Substitutions in a minibinder against a pentapeptide repeat protein

The starting design is a 64-residue minibinder with no reliably predicted position on its target, a pentapeptide repeat-containing protein from Cyanophyceae. All structures and outcomes here are computed, not measured.

Target: MAKFSNEELLAAYAAGERDFRGSDLTGLSLFDTNLSDADFSDSDLENAYLPYCQLNRIQATATNLRHSELGDAQLYQANLAAADLEGANLVRTNLRSANLERANLQGANLQGADLRYANLRQANLQGANLQQANLEQADLTAAQVQRCNFFRATGVDLSAAVCDRTTVYPDGYFYP

Starting design: MSDKLRYRKHMLKKALEAKQNGISFFNDGEPFDDDDLDFIEDYIEKTGEPLDEEEEELLRQIQE

Backbone model:
């Protein structure tokens, strides 16, 4: 697994490289940086620090993003299928039209995230904070939302999600 | 300043902007309220680092 420092990654990207599949990117720390269209599939980005970064249309399937910091990042149309985002900070992140099918978002903080049109089919959202998130037209079919907090979220359709009595609905009440 | 503290300071600036415009930090269709303030205060606590002078002033204005 190729290891990239911050400087090595940025130099490769500036040179036009977009293929970073299967890379060791642990310890990556970039602020307000454009990495759109890169392919990080199967990479290790655990604990990566990427707030305000532009990550639009990245390929990040099966990527380890556990405990990453992605607050205010742009992930428009990102492919995060089967990515591991457990405990990630996704506050106010733009995930509009992102593919999160089968992603692990257990315990992730998605407060205020834009998830309009996102594919969350079969995602694990157990214990996630989705307060004030925008879920208009998001697909939550078979998503696991036990202990998930949807207080003040908009556009939420939980009719095909896996809820229980610990799920907090947008109006602040628990699932009956 | 570490990158994590740089994000916290940016977040505080954006929160103050939202408050000054009378809108929620999370949803511009709603007024700024105690839930916005609770988030900001909780985030500061969870980062565990003391505020610098600029951050203290930003928080003071957010709390007014």
């Amino acid at each position: 697994m190729a290891k990239f420092s911050n400087e090595e990654l940025l130099a490769a990207y500036a040179a036009g490289e977009r293929d970073f599949r299967g890379s060791d990117l642990t310890g990556l720390s970039l602020f307000d940086t454009n990495l759109s269209d890169a392919d990080f599939s199967d990479s290790d980005l655990e604990n990566a620090y990427l707030p305000y970064c532009q990550l639009n249309r990245i390929q990040a399937t099966a990527t380890n993003l556990r405990h990453s910091e992605l607050g205010d990042a742009q992930l428009y149309q990102a492919n995060l299928a089967a990515a591991d985002l457990e405990g990630a900070n996704l506050v106010r992140t733009n995930l509009r039209s992102a593919n999160l099918e089968r992603a692990n978002l257990q315990g992730a903080n998605l407060q205020g995230a834009d998830l309009r049109y996102a594919n969350l089919r079969q995602a694990n959202l157990q214990g996630a904070n989705l307060q004030q998130a925008n879920l208009e037209q998001a697909d939550l079919t078979a998503a696991q939302v036990q202990r998930c907090n949807f207080f003040r979220a908009t556009g939420v359709d939980l009719s095909a999600a896996v809820c229980d009595r610990t799920t907090v609905y947008p109006d602040g009440y628990f699932y009956p | 300043m570490s990158d994590k503290l740089r994000y916290r300071k940016h977040m505080l600036k954006k929160a103050l902007e939202a408050k000054q415009n009378g809108i929620s930090f999370f949803n511009d269709g709603e007024p700024f309220d105690d839930d916005d303030l609770d988030f900001i205060e909780d985030y500061i606590e969870k980062t565990g680092e003391p505020l610098d002078e600029e951050e203290e002033e930003l928080l003071r204005q957010i709390q007014e």

Substitutions are always in the binder, and each variant is compared with the reference, the best design so far.

Problem. Phe26 in the loop and Tyr43 in helix 2 have no established contacts. Is predicted binding diminished in the Phe26His, Tyr43Arg variant?

Solution. Yes, diminished. The variant also lacks a dependable pose, so no contacts explain the decline.

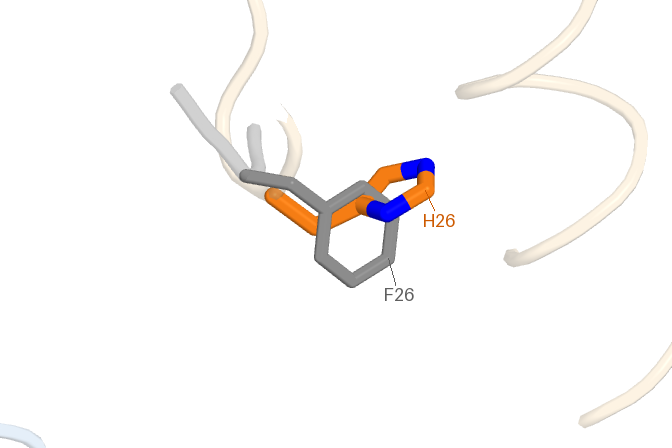
Phe26His, old binder laid onto the new pose, with old side chains gray, new ones orange and target residues blue, though none is near enough to draw here. These views use one predicted model apiece and draw its polar contacts as dashes; the discussion ignores those that don't recur across predictions.

Problem. Asp3 in helix 1 likewise has no known partner. Would Asp3Asn hurt the binder's predicted grip?

Solution. No, it would improve it greatly, and this becomes the reference. A pose emerges in which Asn3 hydrogen-bonds to target Ser29, including its backbone, and rests against target Phe31 and Tyr49. An amide can donate hydrogen bonds where a carboxylate cannot, which may explain the gain.

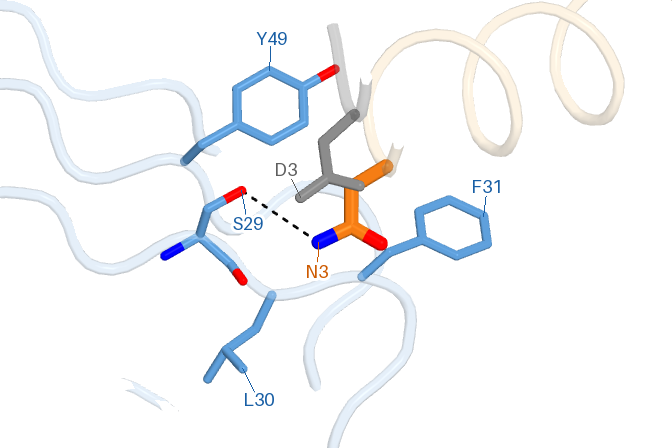
Asp3Asn with target Ser29, Leu30, Phe31 and Tyr49.

Problem. Phe25 in the loop lies against target Arg92 and makes a backbone hydrogen bond to it. Predict the consequence of Phe25Tyr for target engagement.

Solution. Probably much weaker engagement. Tyr25 keeps both contacts, but the pose shifts: Asn3 leaves target Ser29 and Phe31 for the backbone of target Asn47, while binder Arg6 takes over Ser29. That rearrangement may be the cost.

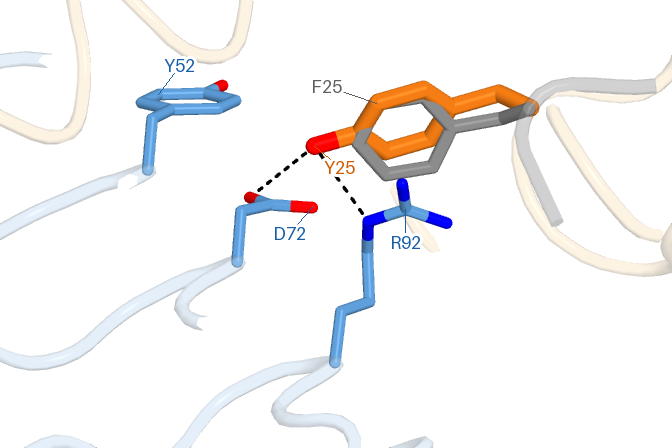
Phe25Tyr, old binder laid onto the new pose, with target Tyr52, Asp72 and Arg92.

Problem. Tyr7 in helix 1 contacts target Phe31, Pro51, Gly71 and Asp72, hydrogen-bonding to the last. Is predicted binding diminished in the Tyr7Ile variant?

Solution. Yes, severely, and no reliable pose remains. Isoleucine has neither the ring nor the hydroxyl that appear to span this patch.

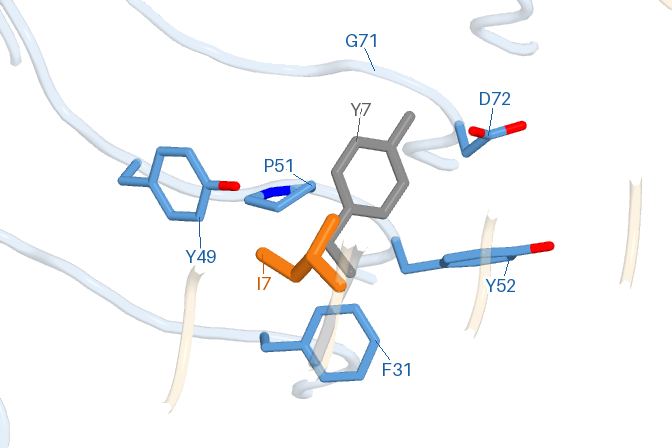
Tyr7Ile laid onto the earlier pose, with target Phe31, Pro51, Gly71 and Asp72.

Problem. Asn3 bonds to target Ser29, and His10 in helix 1 touches target Phe31 and Tyr52. Would Asn3Ile with His10Leu hurt the predicted grip?

Solution. Yes, it would weaken it greatly, leaving the pose uncertain. Isoleucine cannot reproduce the amide's hydrogen bonds, a plausible cause, although Leu10 may contribute.

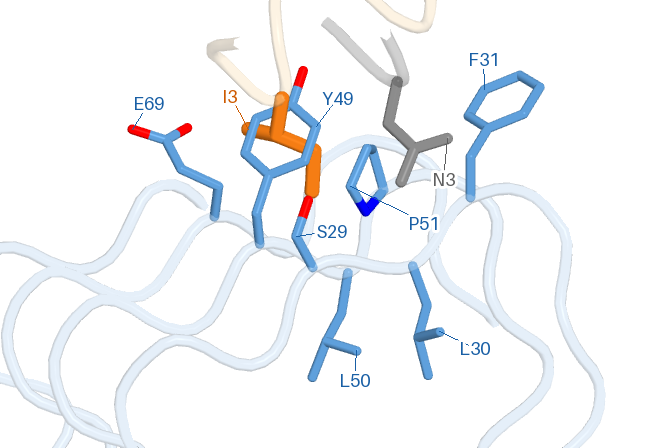
Asn3Ile laid onto the earlier pose, with target Ser29, Phe31 and Tyr49.

Problem. Lys4 in helix 1 only grazes target Tyr49. Predict the consequence of Lys4Ile.

Solution. Probably little change in engagement, so Lys4 stays. Ile4 packs against that tyrosine, but the contact seems too peripheral to matter.

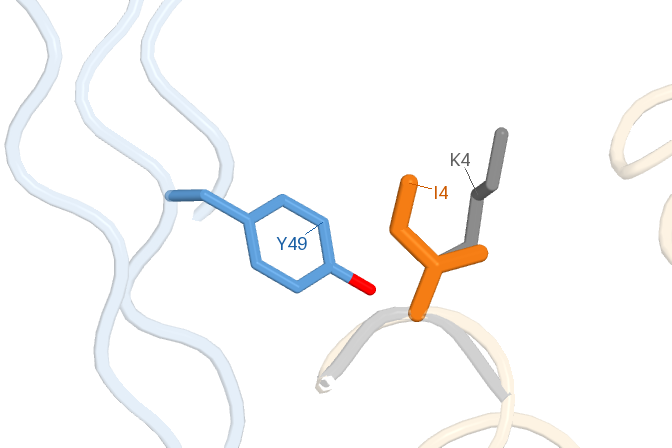
Lys4Ile with target Tyr49.

Problem. Arg6 in helix 1 leans on target Phe31, while Ile62 in helix 3 has no lasting contact. Is predicted binding diminished in the Arg6Lys, Ile62Leu variant?

Solution. No; it is enhanced, and both substitutions enter the reference. Lys6 still meets Phe31 and Leu62 stays off the interface, so the contacts do not explain the gain.

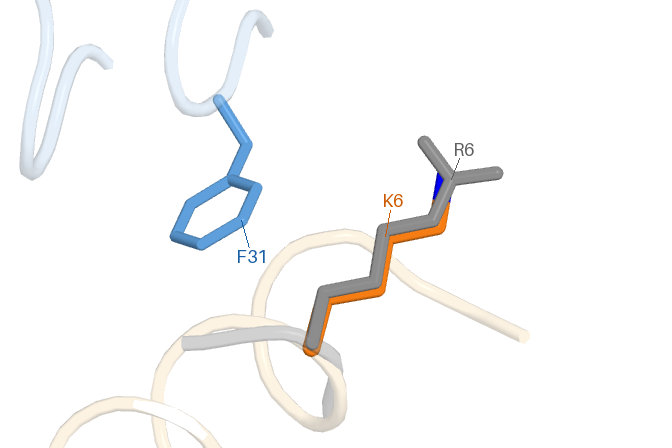
Arg6Lys with target Phe31.

Problem. Phe25 holds target Arg92, while Gly29 in the loop and Glu41 in helix 2 have no steady partners. Would Phe25Tyr, Gly29Lys and Glu41Leu together hurt the predicted grip?

Solution. No, they would improve it, and all three are carried forward. Tyr25 keeps Arg92, Lys29 brushes target Thr154, and Leu41 makes no steady contact. Binder Asn27 replaces binder Glu30 in bonding to target Gln132, and binder Asp35 loses its salt bridge to target Arg152. No single substitution can be credited, but the earlier penalty for Tyr25 evidently depends on context.

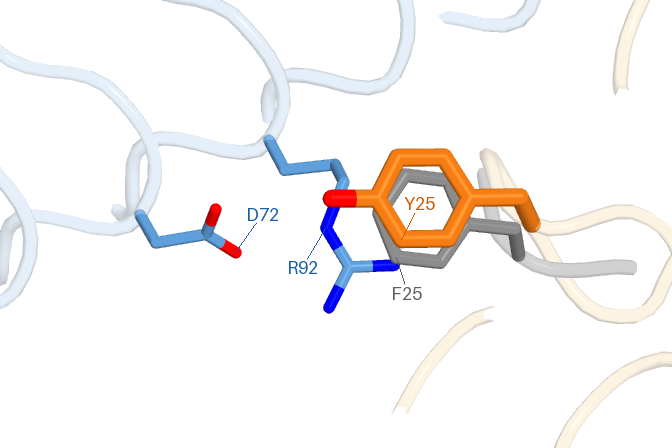
Phe25Tyr with target Asp72 and Arg92.

Problem. Phe39 in helix 2 sits against target Val91. Predict the consequence of Phe39Leu.

Solution. Probably much weaker engagement, with no trustworthy pose. The smaller leucine may fail to reach the valine or to support the binder's own fold.

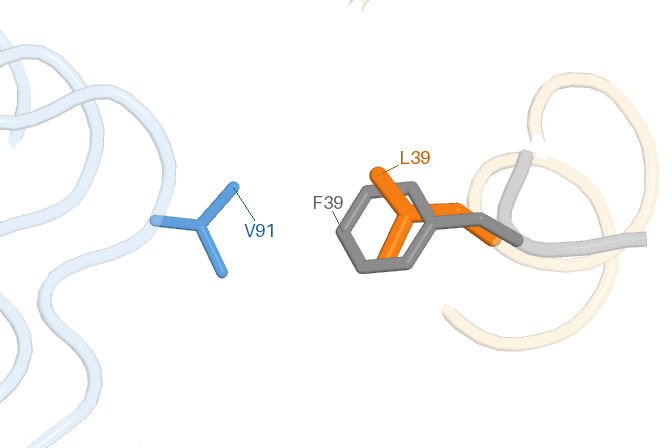
Phe39Leu with target Val91.

Problem. His10 touches target Phe31 and Tyr52. Is predicted binding diminished in the His10Trp variant?

Solution. Yes, diminished. Trp10 adds target Asp72, but binder Tyr7 loses target Tyr52 and Gly71, and binder Asn27 stops packing against target Gln132. The double ring may crowd its neighbor Tyr7.

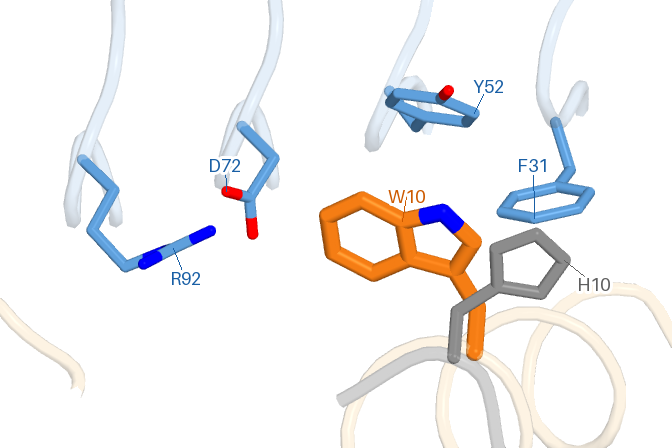
His10Trp with target Phe31, Tyr52 and Asp72.

Problem. Along with His10, consider Glu30 in the loop, salt-bridged to target Arg152. Would His10Asn with Glu30Asp hurt the predicted grip?

Solution. No, binding should hold roughly steady, and the reference stands. Asn10 keeps only target Tyr52, while Asp30 retains the bridge and bonds to target Gln132. Binder Tyr43 loses its bond to target Tyr49. Gains and losses may cancel.

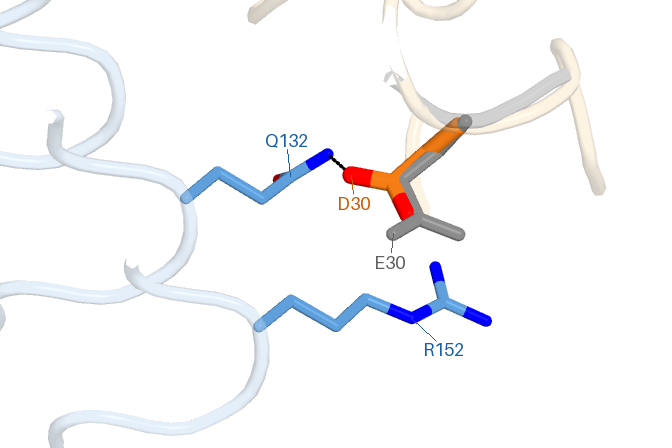
Glu30Asp with target Gln132 and Arg152.

Problem. Asn3 bonds to target Ser29, Phe26 contacts target Val91, Arg92, Gln111 and Gln132, and Asn27 in the loop bonds to that last residue's backbone. Predict the consequence of Asn3Ile, Phe26Leu and Asn27Phe.

Solution. Probably much weaker engagement, without a settled pose. Two hydrogen-bonding amides and a well-packed ring disappear together, so their shares cannot be separated.

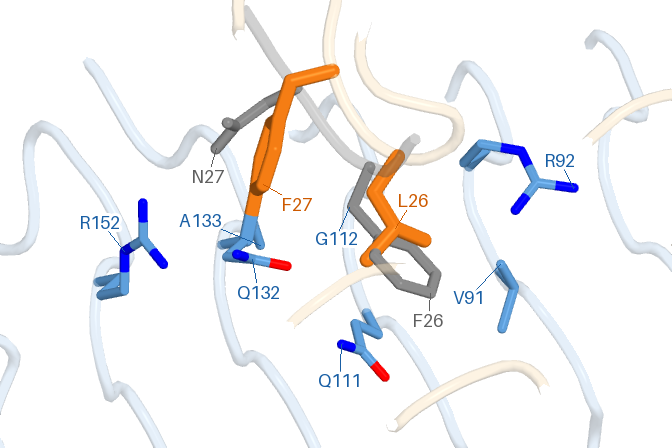
Phe26Leu and Asn27Phe with target Val91, Arg92, Gln111 and Gln132.

Problem. Lys14 in helix 1 skims target Tyr52 and Arg92, Tyr25 holds Arg92, and Phe26 covers the patch around target Val91. Is predicted binding diminished in the Lys14Tyr, Tyr25Phe, Phe26Val variant?

Solution. Yes, sharply, and the binder cannot be placed reliably. Valine is probably too small to replace Phe26, though the other substitutions may matter too.

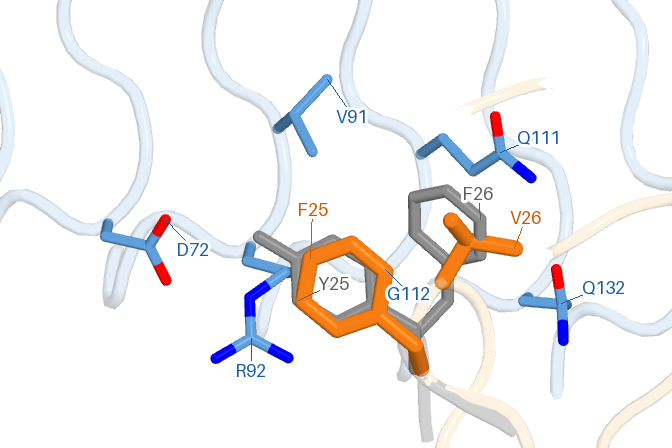
Phe26Val and Tyr25Phe laid onto the earlier pose, with target Val91, Arg92, Gln111 and Gln132.

Problem. Tyr7 now spans target Phe31, Pro51, Tyr52, Gly71 and Asp72. Would Tyr7Ser hurt the predicted grip?

Solution. Yes, it would weaken it greatly. Ser7 keeps only Phe31 and Pro51, and binder Tyr43 loses its bond to target Tyr49. A hydroxyl on so short a side chain apparently cannot reach Asp72.

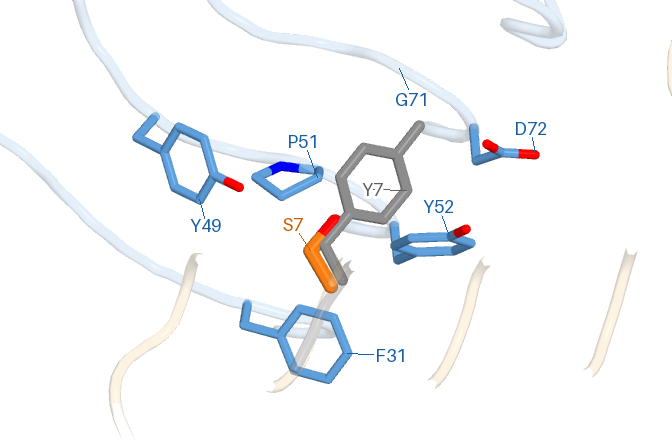
Tyr7Ser with target Phe31, Pro51, Tyr52 and Asp72.

Problem. Lys4 rests on target Tyr49, Lys6 on target Phe31, and Phe26 on the patch around target Val91. Predict the consequence of Lys4Tyr, Lys6Val and Phe26Ser.

Solution. Probably much weaker engagement, with no dependable pose. Losing the Phe26 ring is again a likely cause, but it is not isolated.

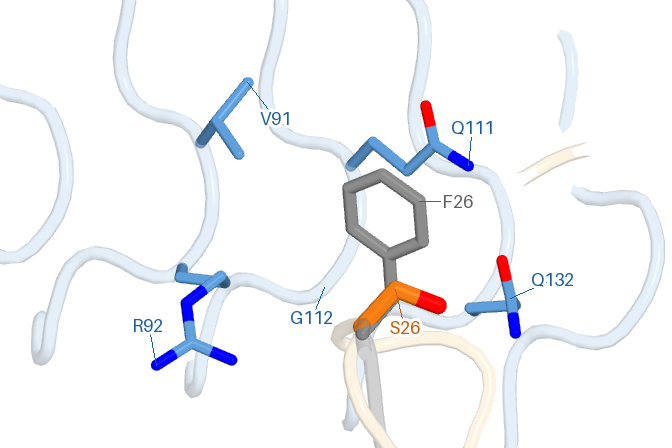
Phe26Ser laid onto the earlier pose, with target Val91, Arg92, Gln111 and Gln132.

Problem. His10 still lies against target Phe31 and Tyr52. Is predicted binding diminished in the His10Phe variant?

Solution. No; it is enhanced, giving a new reference. Phe10 contacts target Tyr52 and Asp72, while binder Tyr7 gives up Tyr52 but keeps target Gly71. A single nonpolar ring may suit this space better than polar histidine or bulky tryptophan.

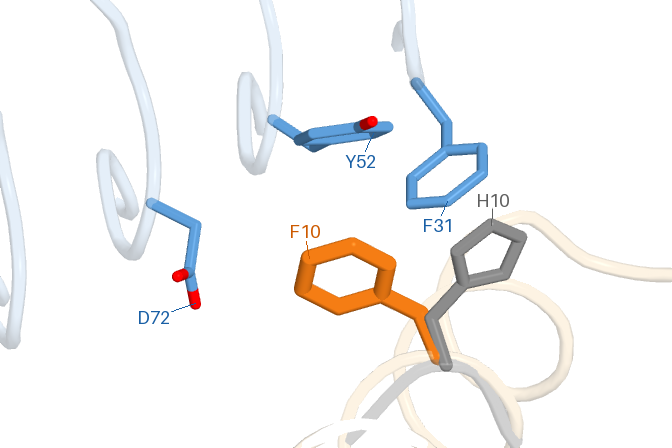
His10Phe with target Phe31, Tyr52 and Asp72.

Problem. Phe10 meets target Tyr52 and Asp72, and Glu30 pairs with target Arg152. Would Phe10Asp with Glu30Asp hurt the predicted grip?

Solution. Yes, it would weaken it. Asp10 and binder Lys14 both bond to Tyr52, and Asp30 keeps the salt bridge and adds target Gln132. Since Asp30 appeared earlier without a net penalty, the likelier cause is trading a ring for a negative charge near Asp72.

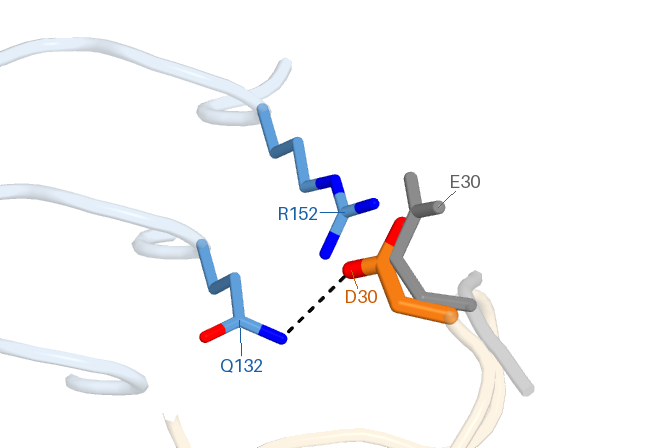
Glu30Asp with target Gln132 and Arg152.

Problem. Tyr7 bonds to target Asp72, and Glu30 bridges to target Arg152. Predict the consequence of Tyr7Asn with Glu30Tyr.

Solution. Probably weaker engagement. Asn7 bonds to target Tyr49 but loses target Gly71 and Asp72. Tyr30 contacts target Thr154 and Arg152, replacing the salt bridge with a bond to the arginine's backbone. Either loss could be responsible.

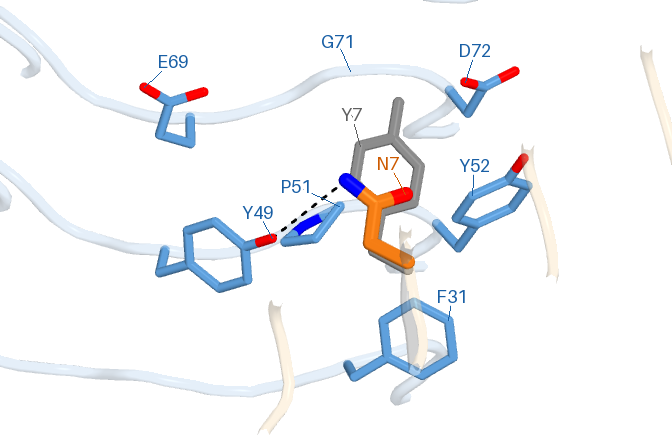
Tyr7Asn with target Phe31, Tyr49, Pro51 and Asp72.

The best design overall carries Asp3Asn, Arg6Lys, His10Phe, Phe25Tyr, Gly29Lys, Glu41Leu and Ile62Leu. It has a confidently modelled interface and is predicted to bind far better than the start.

Final design: MSNKLKYRKFMLKKALEAKQNGISYFNDKEPFDDDDLDFILDYIEKTGEPLDEEEEELLRQLQE

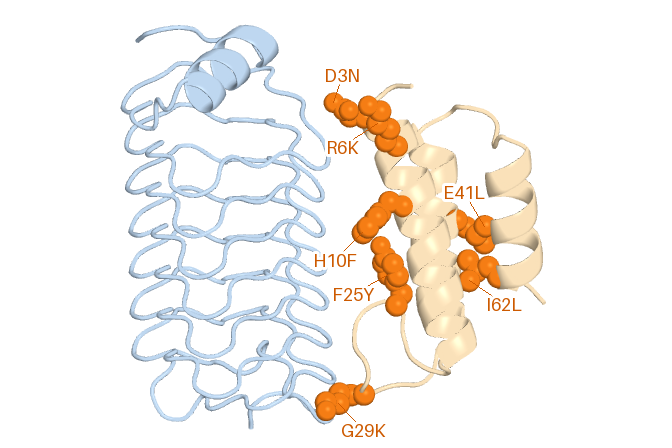
The final complex, with the target pale blue, the binder pale orange and side chains that differ from the start as orange spheres.

The predictions favor a binder that covers this target's loops with aromatic rings and flanks them with polar contacts. Helix 1 does best with an amide at position 3 for target Ser29, tyrosine at 7 reaching from target Phe31 to Asp72, and phenylalanine at 10 against target Tyr52. Position 4 accepts lysine or isoleucine.

Further along, the favored design keeps Phe26 and Phe39 against target Val91, Tyr25 on target Arg92, Asn27 bonded to target Gln132, and acids at 30 and 33 paired with target Arg152. The evidence at 26, 27 and 30 comes only from combined substitutions, position 33 is untested, and the value of Tyr25 depends on context.

The predictions argue against shrinking the rings at 7, 26 or 39, against aspartate or isoleucine at 3, and against tryptophan, and probably aspartate, at 10.